Fitting an antibody Fv to TusB

The starting design was an antibody Fv, modelled with its loops lying across helical and strand residues of the sulfurtransferase complex subunit TusB from Pseudomonadota. The structures were computed, and every verdict on binding came from calculation rather than experiment.

Target: MTLHLLSRMIETREVAALLNATLRPGDTCLFIQSGVYLAVNNRFGELFSSPVSETVNFRALADHVSARGLSDLLAPKIHTIDYTEFVTLSAENDKCITW

Starting design: VH: QVQLVQSGAEVKKPGSSVKVSCKASGGSISDSFISWVRQAPGQGLEWMGWIFRLIDRTNYAQKFQGRVIITADESSNTAYMELNSLKSEDTAVYYCAKGPGYFIGSPSSSGDERSDIWGQGTMVTVSS VL: DIVLTQTPLSLPVSLGDQASISCRSSQSLVNSRGNTFLHWYLQKPGQSPKLLIYKVSNRASGVPDRFSGSGSGTDFTLKISRVEAEDLGVYFCSQDLRGLESTFGAGTKLELK

In silico complex, binder last:
Amino acid sequence: MTLHLLSRMIETREVAALLNATLRPGDTCLFIQSGVYLAVNNRFGELFSSPVSETVNFRALADHVSARGLSDLLAPKIHTIDYTEFVTLSAENDKCITW
Amino acid sequence: QVQLVQSGAEVKKPGSSVKVSCKASGGSISDSFISWVRQAPGQGLEWMGWIFRLIDRTNYAQKFQGRVIITADESSNTAYMELNSLKSEDTAVYYCAKGPGYFIGSPSSSGDERSDIWGQGTMVTVSS
Amino acid sequence: DIVLTQTPLSLPVSLGDQASISCRSSQSLVNSRGNTFLHWYLQKPGQSPKLLIYKVSNRASGVPDRFSGSGSGTDFTLKISRVEAEDLGVYFCSQDLRGLESTFGAGTKLELK
Repeated sequence: MTLHLLSRMIETREVAALLNATLRPGDTCLFIQSGVYLAVNNRFGELFSSPVSETVNFRALADHVSARGLSDLLAPKIHTIDYTEFVTLSAENDKCITW
Repeated sequence: QVQLVQSGAEVKKPGSSVKVSCKASGGSISDSFISWVRQAPGQGLEWMGWIFRLIDRTNYAQKFQGRVIITADESSNTAYMELNSLKSEDTAVYYCAKGPGYFIGSPSSSGDERSDIWGQGTMVTVSS
Repeated sequence: DIVLTQTPLSLPVSLGDQASISCRSSQSLVNSRGNTFLHWYLQKPGQSPKLLIYKVSNRASGVPDRFSGSGSGTDFTLKISRVEAEDLGVYFCSQDLRGLESTFGAGTKLELK
């Protein structure tokens, strides 16, 4: 399984297409830093509309979400995690890709 | 072809401090765990702590809490470990390592996804 | 605190022998999702340690298939089917079950008789 760290806004269709082509069932996408803006409902739906996204786990780092005032704006599929859960998640995956 | 290159050997007096550097090339210092491990002469490995700069977190082994400071500077792509109040039993080789068995850069990184990267080690000798 | 106990501490071998190294943990290394966080490192003379096996049985990149790991819960074994000269050195087991602290076993020195 792969952990995908989404640390920045995805500003081009090429990067968005590459991300979606790279996702595999059971992977986790974790939104951190300014990447948490991608976890907002309308943007999330636009970015993750492919069938593989139904088999991917979506998480956002709680401290980064609340620091940006986004706690009430997250897409329904997004579950927030704390720092301790992030460390566990990182250790559980075979590899990690930062976008 | 990620590499970690550490600073040179140091000789220190008891009660002083040491700051060891660990410079990365071919990959980022910021998007993985950077761990510090030491090995006293003729002894085993002892984990000291880690930094994950992208999530702004550090963690220290309980034994070193209050004496060790681990930092990273993204502009120089360098991590640092500072150990204070040195004692003779702190004489050891100090290693930095990228990820505790879990390594990933961007999709354009090399194919060493199931491999760790270690610095060459830095000998710190504490003698009166 | 999770303690890892390795046996033997010294393992003299002839080239071509099978070798077996044991690591016992004071606590289960299985997390709530069923992953087991036990790893093996090899430190060759004069070198930094390198990851050999991760999560019990997965070989790191470039590790030959003569190395195999097995075990469950608290009892783990590293086997070398045919020892070669390049395999000599000190083998450490390691755990990072909670991702917050790592611990190492004391090491097993694989050396020629």

Numbering runs sequentially along each chain; binder residues are marked VH or VL, and unmarked residues belong to the target. VH Phe33, VH Trp50, VH Phe52 and VL Phe37 covered the helix from Tyr83 to Ala91. VH Leu54 and VH Ile55 reached toward Ile32 and Leu61, VH Pro107 lay on Ile97 and Trp99, and VL Asn31 and VL Arg33 engaged Glu92. Each step mutated the best design so far, the baseline.

1. The first mutation was VH Arg57→Gln, in CDR-H2, where the arginine formed a salt bridge with Asp63 and rested on Tyr83. From what the model said, it likely enhanced binding, and it entered the baseline. Glutamine kept the Tyr83 contact, while VH Asp56 gained a hydrogen bond to His64 and VH Phe33 met Phe86. The smaller side chain may have let the loop settle, outweighing the lost salt bridge.

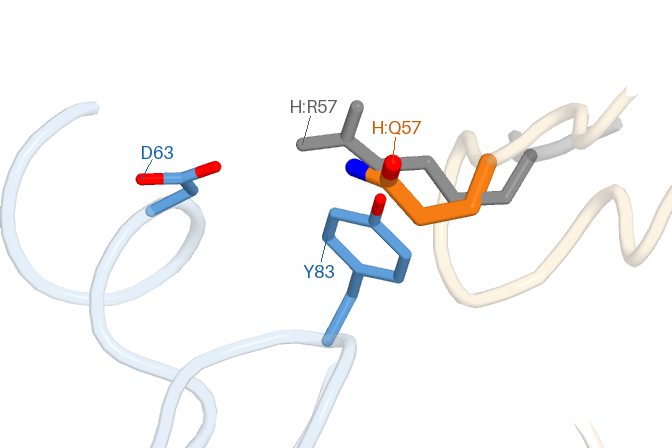
VH Arg57→Gln near Asp63 and Tyr83, with the old side chain gray, the new one orange and target residues blue. Here and below, any dashes link polar atoms that lie close in one sampled model; only those that persist from model to model count as bonds in the text.

2. Next came VH Gly101→Glu in CDR-H3 and VL Leu100→Arg in CDR-L3. The glycine had no stable contact, and the leucine only brushed Tyr83, Thr84 and Val87. The variant was expected to surpass the baseline in binding, and both mutations stayed. Arginine packed on Val87, perhaps through its longer reach, while glutamate found no stable partner; the credit could not be divided.

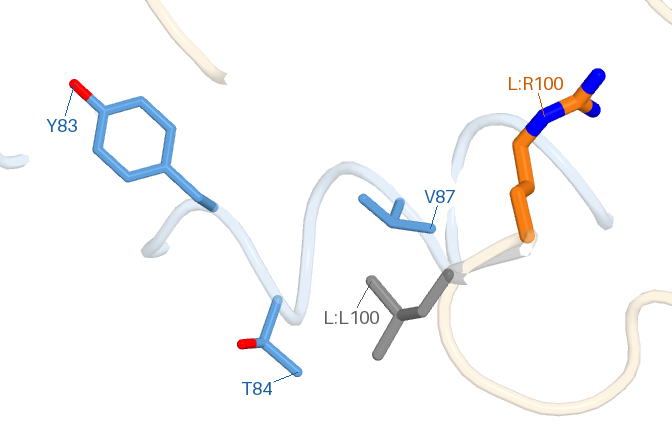
VL Leu100→Arg beside Tyr83, Thr84 and Val87.

3. VH Ile104→Pro and VH Asp112→Glu replaced CDR-H3 residues that grazed Cys96 and formed a salt bridge with Lys95, respectively. This binder was predicted to bind far less tightly and was dropped. It could not be placed reliably on the target, so any explanation, such as proline distorting the loop, remained a guess.

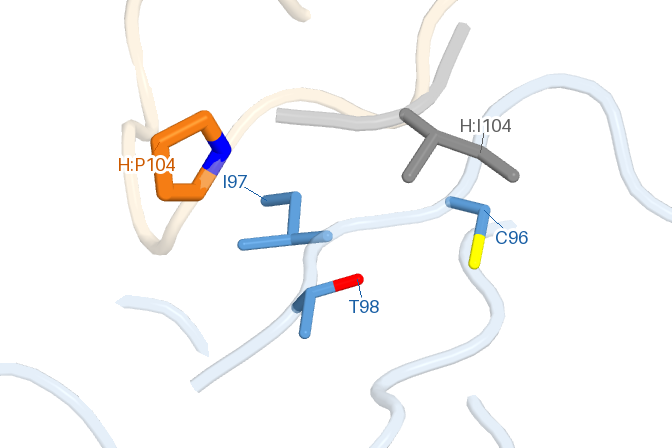
VH Ile104→Pro, superimposed on the earlier pose, with Cys96, Ile97 and Thr98.

4. This step combined VH Ile104→Ala, VL Phe37→Met and VL Gly99→Pro. The isoleucine grazed Cys96, the phenylalanine covered Ala91, and the glycine skimmed Val87. The combination was predicted to weaken binding greatly and was discarded. Alanine brushed Ile97 and methionine hardly reached Ala91. Proline packed on Val87 and Ala91, possibly crowding VL Arg100, which lost Val87.

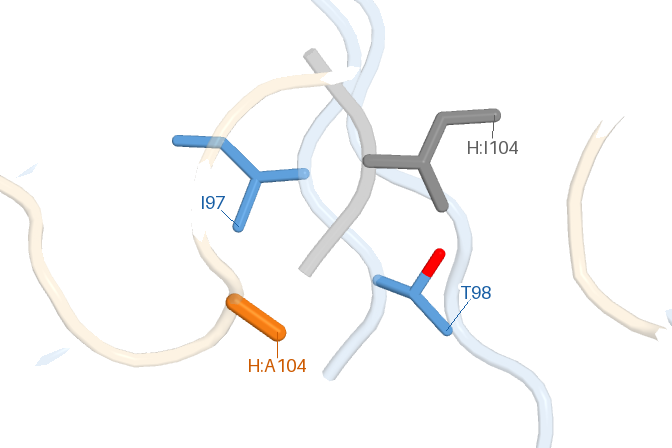
VH Ile104→Ala near Ile97 and Thr98, with the old binder overlaid on the new pose.

5. VH Phe103→Tyr and VH Ser106→Asp altered residues in light contact with the target's terminal strand, the former at Cys96 and the latter at Ile97 and Thr98. By the model's account, they likely diminished binding, so the baseline stood. Tyrosine gained a backbone hydrogen bond with Cys96, but aspartate made no lasting contact and VH Asp31 left Thr98. Added polarity without side-chain partners may have been the cost.

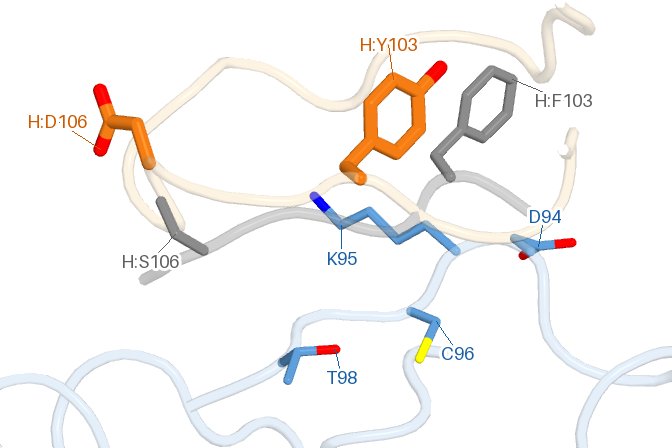
VH Phe103→Tyr and VH Ser106→Asp with Asp94, Lys95, Cys96 and Thr98.

6. Here the mutations were VH Tyr102→Phe, VH Gly105→Ala and VL Gly99→Asn. The tyrosine lay on Ser90 and Ala91, VH Gly105 shared a backbone hydrogen bond with Thr98, and VL Gly99 skimmed Val87. The variant was expected to outdo the baseline, and replaced it. Phenylalanine packed on Cys96, alanine kept the Thr98 bond and added Trp99, and asparagine brushed Thr84 and Val87. VH Glu101 and VH Phe103 gained backbone bonds with Cys96 and Thr98, respectively. CDR-H3 now seemed to pair with the target like an extra strand, which plausibly outweighed VH Asp56 losing His64.

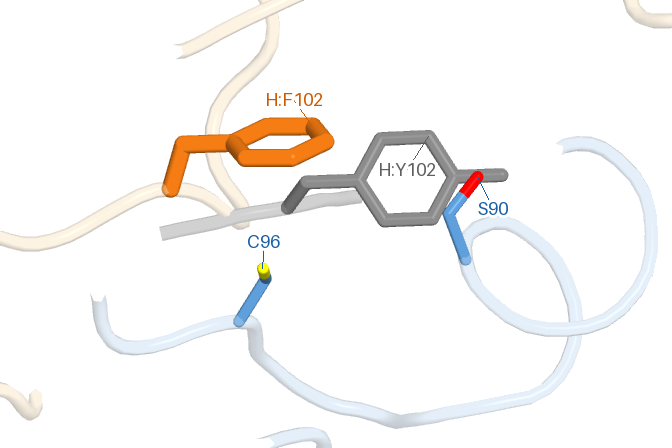
VH Tyr102→Phe with Ser90 and Cys96, the old binder overlaid on the new pose.

7. VH Pro107→Lys replaced a proline that by now rested on Leu18. This binder was predicted to bind about as tightly as the baseline, which was retained. Lysine made no stable contact, suggesting that the Leu18 contact contributed little.

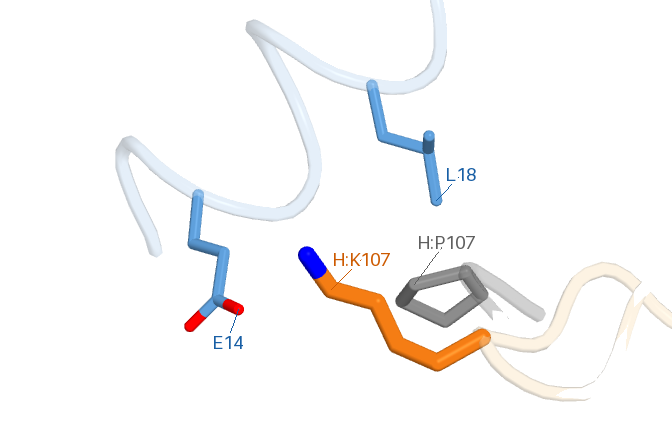
VH Pro107→Lys near Glu14 and Leu18.

8. VL Asn99→Glu changed a residue lightly touching Thr84 and Val87. The calculation predicted weaker binding, and asparagine stayed. Glutamate touched the same residues just as lightly, and VH Asp56 even regained His64. The contacts did not explain the loss, though a charge beside hydrophobic Val87 may have been unwelcome.

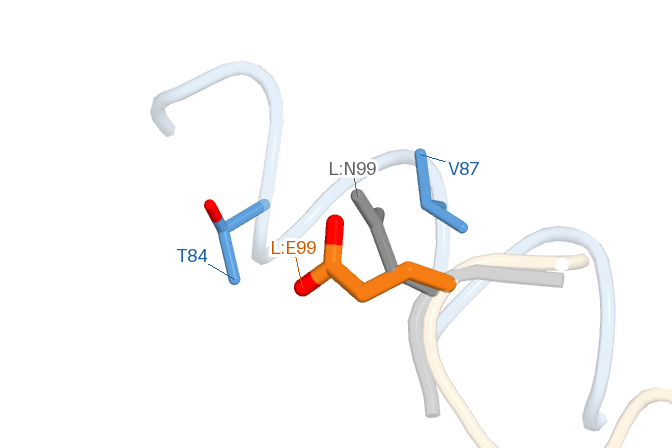
VL Asn99→Glu beside Thr84 and Val87.

9. VH Gly99→Asn was paired with VH Ile104→Ala. The glycine had no stable target contact, and the isoleucine grazed Ile97 and Thr98. According to the model, the pair likely enhanced binding, and it was carried forward. Neither position gained contacts, but VH Asp56 hydrogen-bonded to Gln33 and His64, so the benefit was probably indirect. Alanine at VH 104, also tried in step 4, was tolerated in this setting.

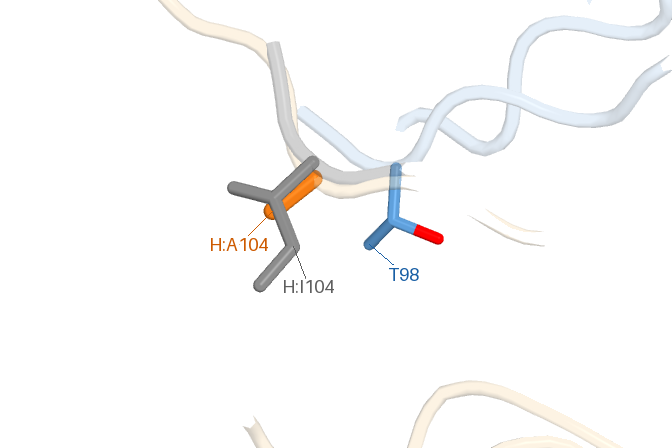
VH Ile104→Ala near Thr98.

10. Then came VH Leu54→Ile and VH Phe103→Tyr. The leucine packed on Ile32 and bonded to Gln33 through its backbone; the phenylalanine lay on Lys95, with backbone bonds to Cys96 and Thr98. The variant was expected to fall far short of the baseline and was set aside. Those contacts survived, but VH Asp56 lost Gln33 and His64. Isoleucine's branching near the backbone may have shifted CDR-H2, although tyrosine had also accompanied a predicted loss in step 5.

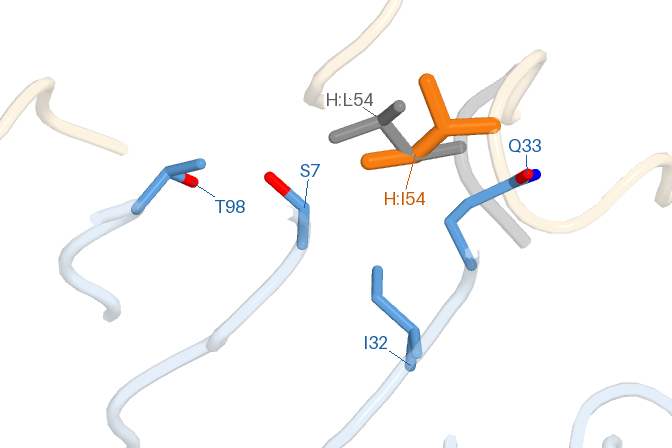
VH Leu54→Ile among Ser7, Ile32, Gln33 and Thr98.

11. VH Ile55→Phe, VH Ala104→Thr and VL Asn35→Arg came together. The isoleucine packed on Leu61 and Phe86, the alanine grazed Ile97 and Thr98, and the asparagine brushed Glu92. The model had this binder binding less tightly, so it was not kept. Phenylalanine added Ile32, His64 and Tyr83, arginine formed a salt bridge with Asp94, and threonine changed little. Yet VH Leu54 lost its Ile32 packing and Gln33 bond, perhaps displaced by the neighboring ring.

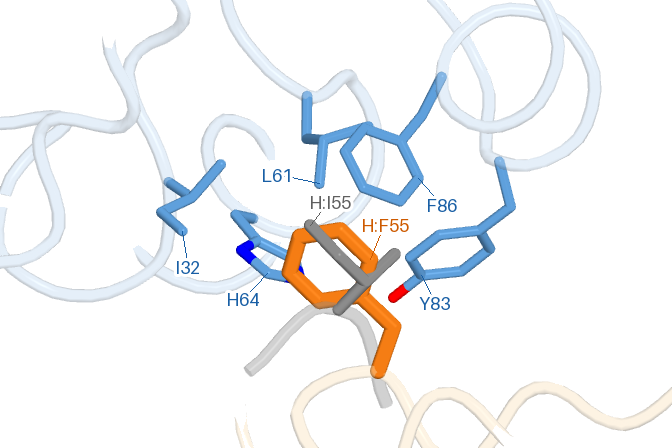
VH Ile55→Phe among Ile32, Leu61, His64, Tyr83 and Phe86.

12. VH Phe102→Lys and VL Arg100→Pro replaced a ring resting on Cys96 and an arginine that now packed on Val87 and Ala91 and hydrogen-bonded to Ser90. They were predicted to weaken binding sharply, and neither was kept. Lysine lay on Ser90, proline made no stable contact, and the VH Glu101–Cys96 and VH Phe103–Thr98 backbone bonds disappeared. The hold on both helix and strand had apparently been disturbed.

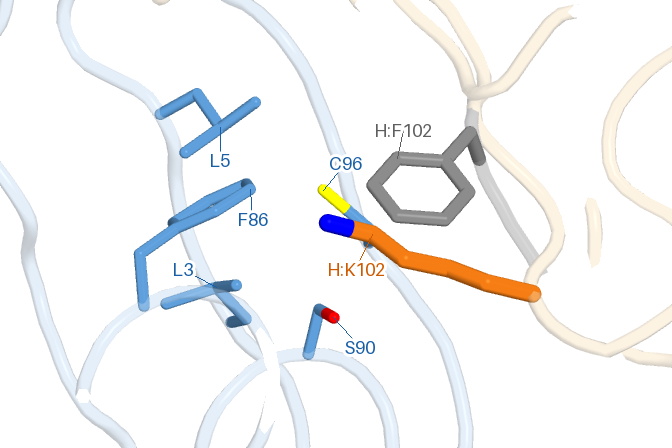
VH Phe102→Lys with Leu3, Leu5, Phe86, Ser90 and Cys96, the old binder overlaid on the new pose.

13. This step made VH Asp31→His, VH Arg114→Glu and VL Asn99→Ser. The aspartate rested on Thr98, the arginine bonded to the Asp94 backbone, and the asparagine brushed Thr84 and Val87. From what the model said, binding likely fell a long way, and the baseline held. Histidine kept Thr98 and serine grazed Val87, but glutamate made no stable contact and VH Asp56 lost its bonds. Reversing the charge near acidic Asp94 was one plausible cause.

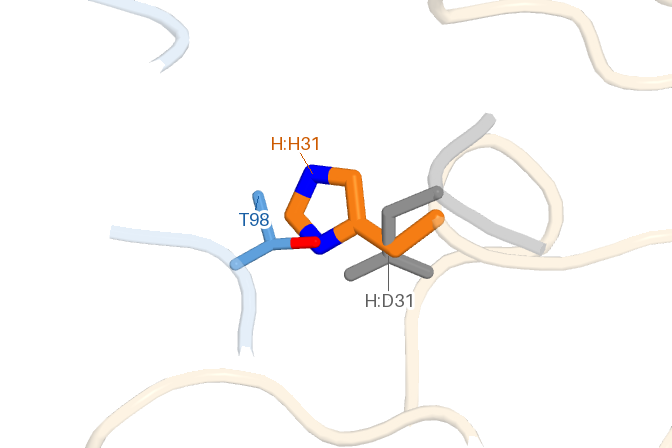
VH Asp31→His beside Thr98.

14. VH Leu54→Val, VH Ile55→Ala and VH Ala105→Pro changed residues packed on Ile32, on Leu61 and Phe86, and on Trp99, respectively. The variant was expected to bind far more weakly than the baseline and was dropped. Valine kept leucine's contacts, but the small alanine lost Leu61. Proline packed along the strand without the backbone bond to Thr98, probably because it has no amide hydrogen to donate.

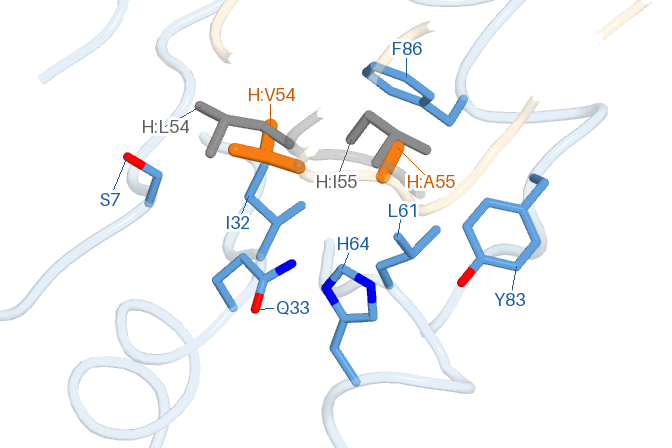
VH Leu54→Val and VH Ile55→Ala with Ser7, Ile32, Gln33, Leu61, His64, Tyr83 and Phe86.

15. VH Leu54→Ser and VH Ile55→Glu put polar side chains where the old ones covered Ile32, Leu61 and Phe86. This binder was predicted to bind less tightly and went no further. Neither new residue held a contact, as might be expected against a hydrophobic patch, and VH Asp56 lost its bonds. New hydrogen bonds from VH Arg53 to Ser7 and Gln33 may have softened the loss.

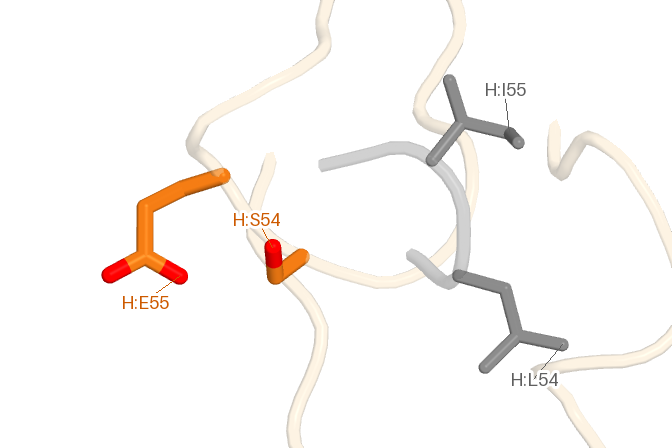
Close-up of VH Leu54→Ser and VH Ile55→Glu, with the old binder overlaid on the new pose.

16. VH Phe33→Leu, VH Ile55→Leu and VL Arg100→Ser all faced the helix, where the old residues between them touched Phe86, Val87, Ser90 and Ala91. The calculation predicted much weaker binding, and the baseline remained. No dependable binding arrangement emerged, perhaps because several supports on one helix changed at once.

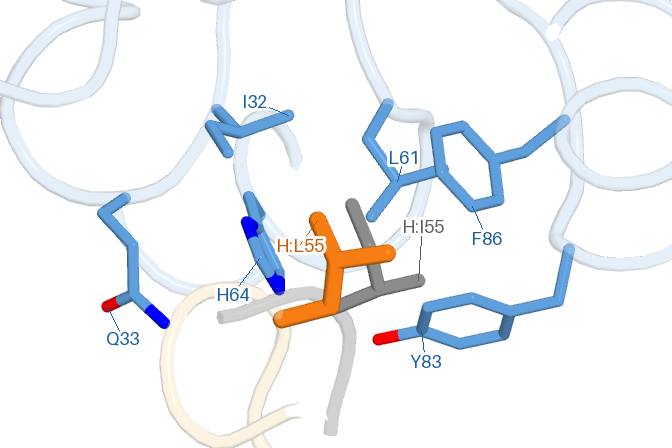
VH Ile55→Leu with Ile32, Gln33, Leu61, His64, Tyr83 and Phe86.

17. VH Ile55→Leu and VH Ala105→Pro were joined by VL Phe37→Thr. The isoleucine covered Leu61 and Phe86, the alanine bonded to Thr98, and the phenylalanine covered Ala91. In the model, these likely diminished binding greatly, and none was kept. Leucine traded Leu61 for Ile32, proline again lacked the Thr98 bond, and threonine seemed too short to reach Ala91. VH Asp56 also lost its bonds.

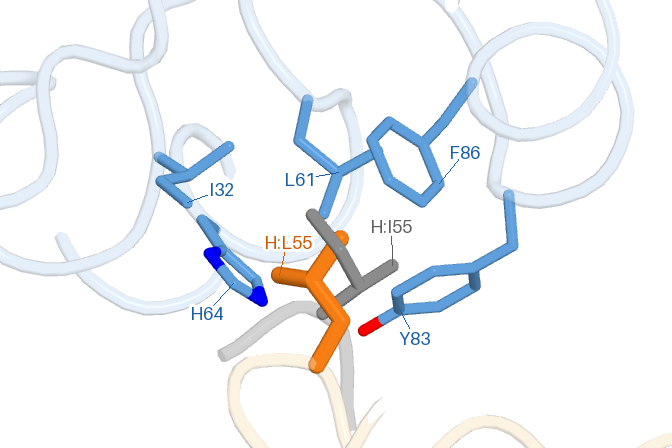
VH Ile55→Leu with Ile32, Leu61, His64, Tyr83 and Phe86.

18. VH Phe102→Ile, VH Phe103→Gln and VH Ala105→Thr altered the residues packed on Cys96, Lys95 and Trp99, respectively. The variant was expected to fall far below the baseline and was discarded. Isoleucine kept Cys96, but glutamine lost the Lys95 packing and the backbone bonds, and threonine kept Thr98 while losing Trp99. The strand pairing may have relied on the original side chains to position it.

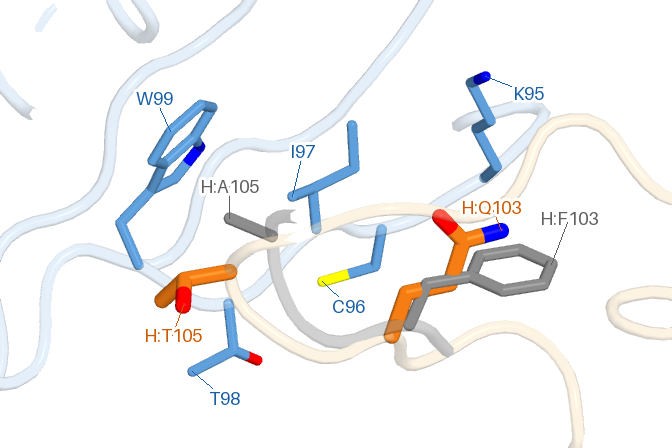
VH Phe103→Gln and VH Ala105→Thr along Lys95, Cys96, Ile97, Thr98 and Trp99.

The best design came from step 9 and was predicted, with a confidently modelled interface, to bind far better than the start. It carried VH Arg57→Gln, VH Gly99→Asn, VH Gly101→Glu, VH Tyr102→Phe, VH Ile104→Ala, VH Gly105→Ala, VL Gly99→Asn and VL Leu100→Arg.

Final design: VH: QVQLVQSGAEVKKPGSSVKVSCKASGGSISDSFISWVRQAPGQGLEWMGWIFRLIDQTNYAQKFQGRVIITADESSNTAYMELNSLKSEDTAVYYCAKNPEFFAASPSSSGDERSDIWGQGTMVTVSS VL: DIVLTQTPLSLPVSLGDQASISCRSSQSLVNSRGNTFLHWYLQKPGQSPKLLIYKVSNRASGVPDRFSGSGSGTDFTLKISRVEAEDLGVYFCSQDLRNRESTFGAGTKLELK

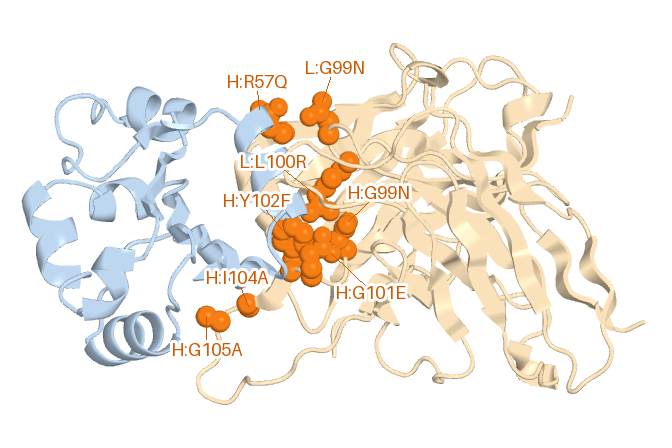
The whole final complex, with the target pale blue, the binder pale orange and side chains that differ from the start as orange spheres.

Most mutations came in groups, so many individual preferences remained inferences. Along the target's strand from Lys95 to Trp99, the predictions favored backbone pairing, supported by phenylalanines at VH 102 and 103 and a small alanine at VH 105. On the helix from Phe86 to Ala91, they favored aromatic rings at VH 33 and VL 37 and a long hydrogen-bonding arginine at VL 100. The patch around Ile32 and Leu61 suited aliphatic VH Leu54 and VH Ile55, flanked by VH Asp56 bonding to Gln33 and His64 and by neutral VH Gln57 on Tyr83. VL Arg33 and VH Arg114 supplied positive charge near Glu92 and Asp94.

The predictions argued against proline at VH 105, polar or bulky replacements at VH 54 and 55, and negative charge at VL 99 or VH 114. They favored keeping helix packing and strand pairing intact together over adding contacts at a neighbor's expense.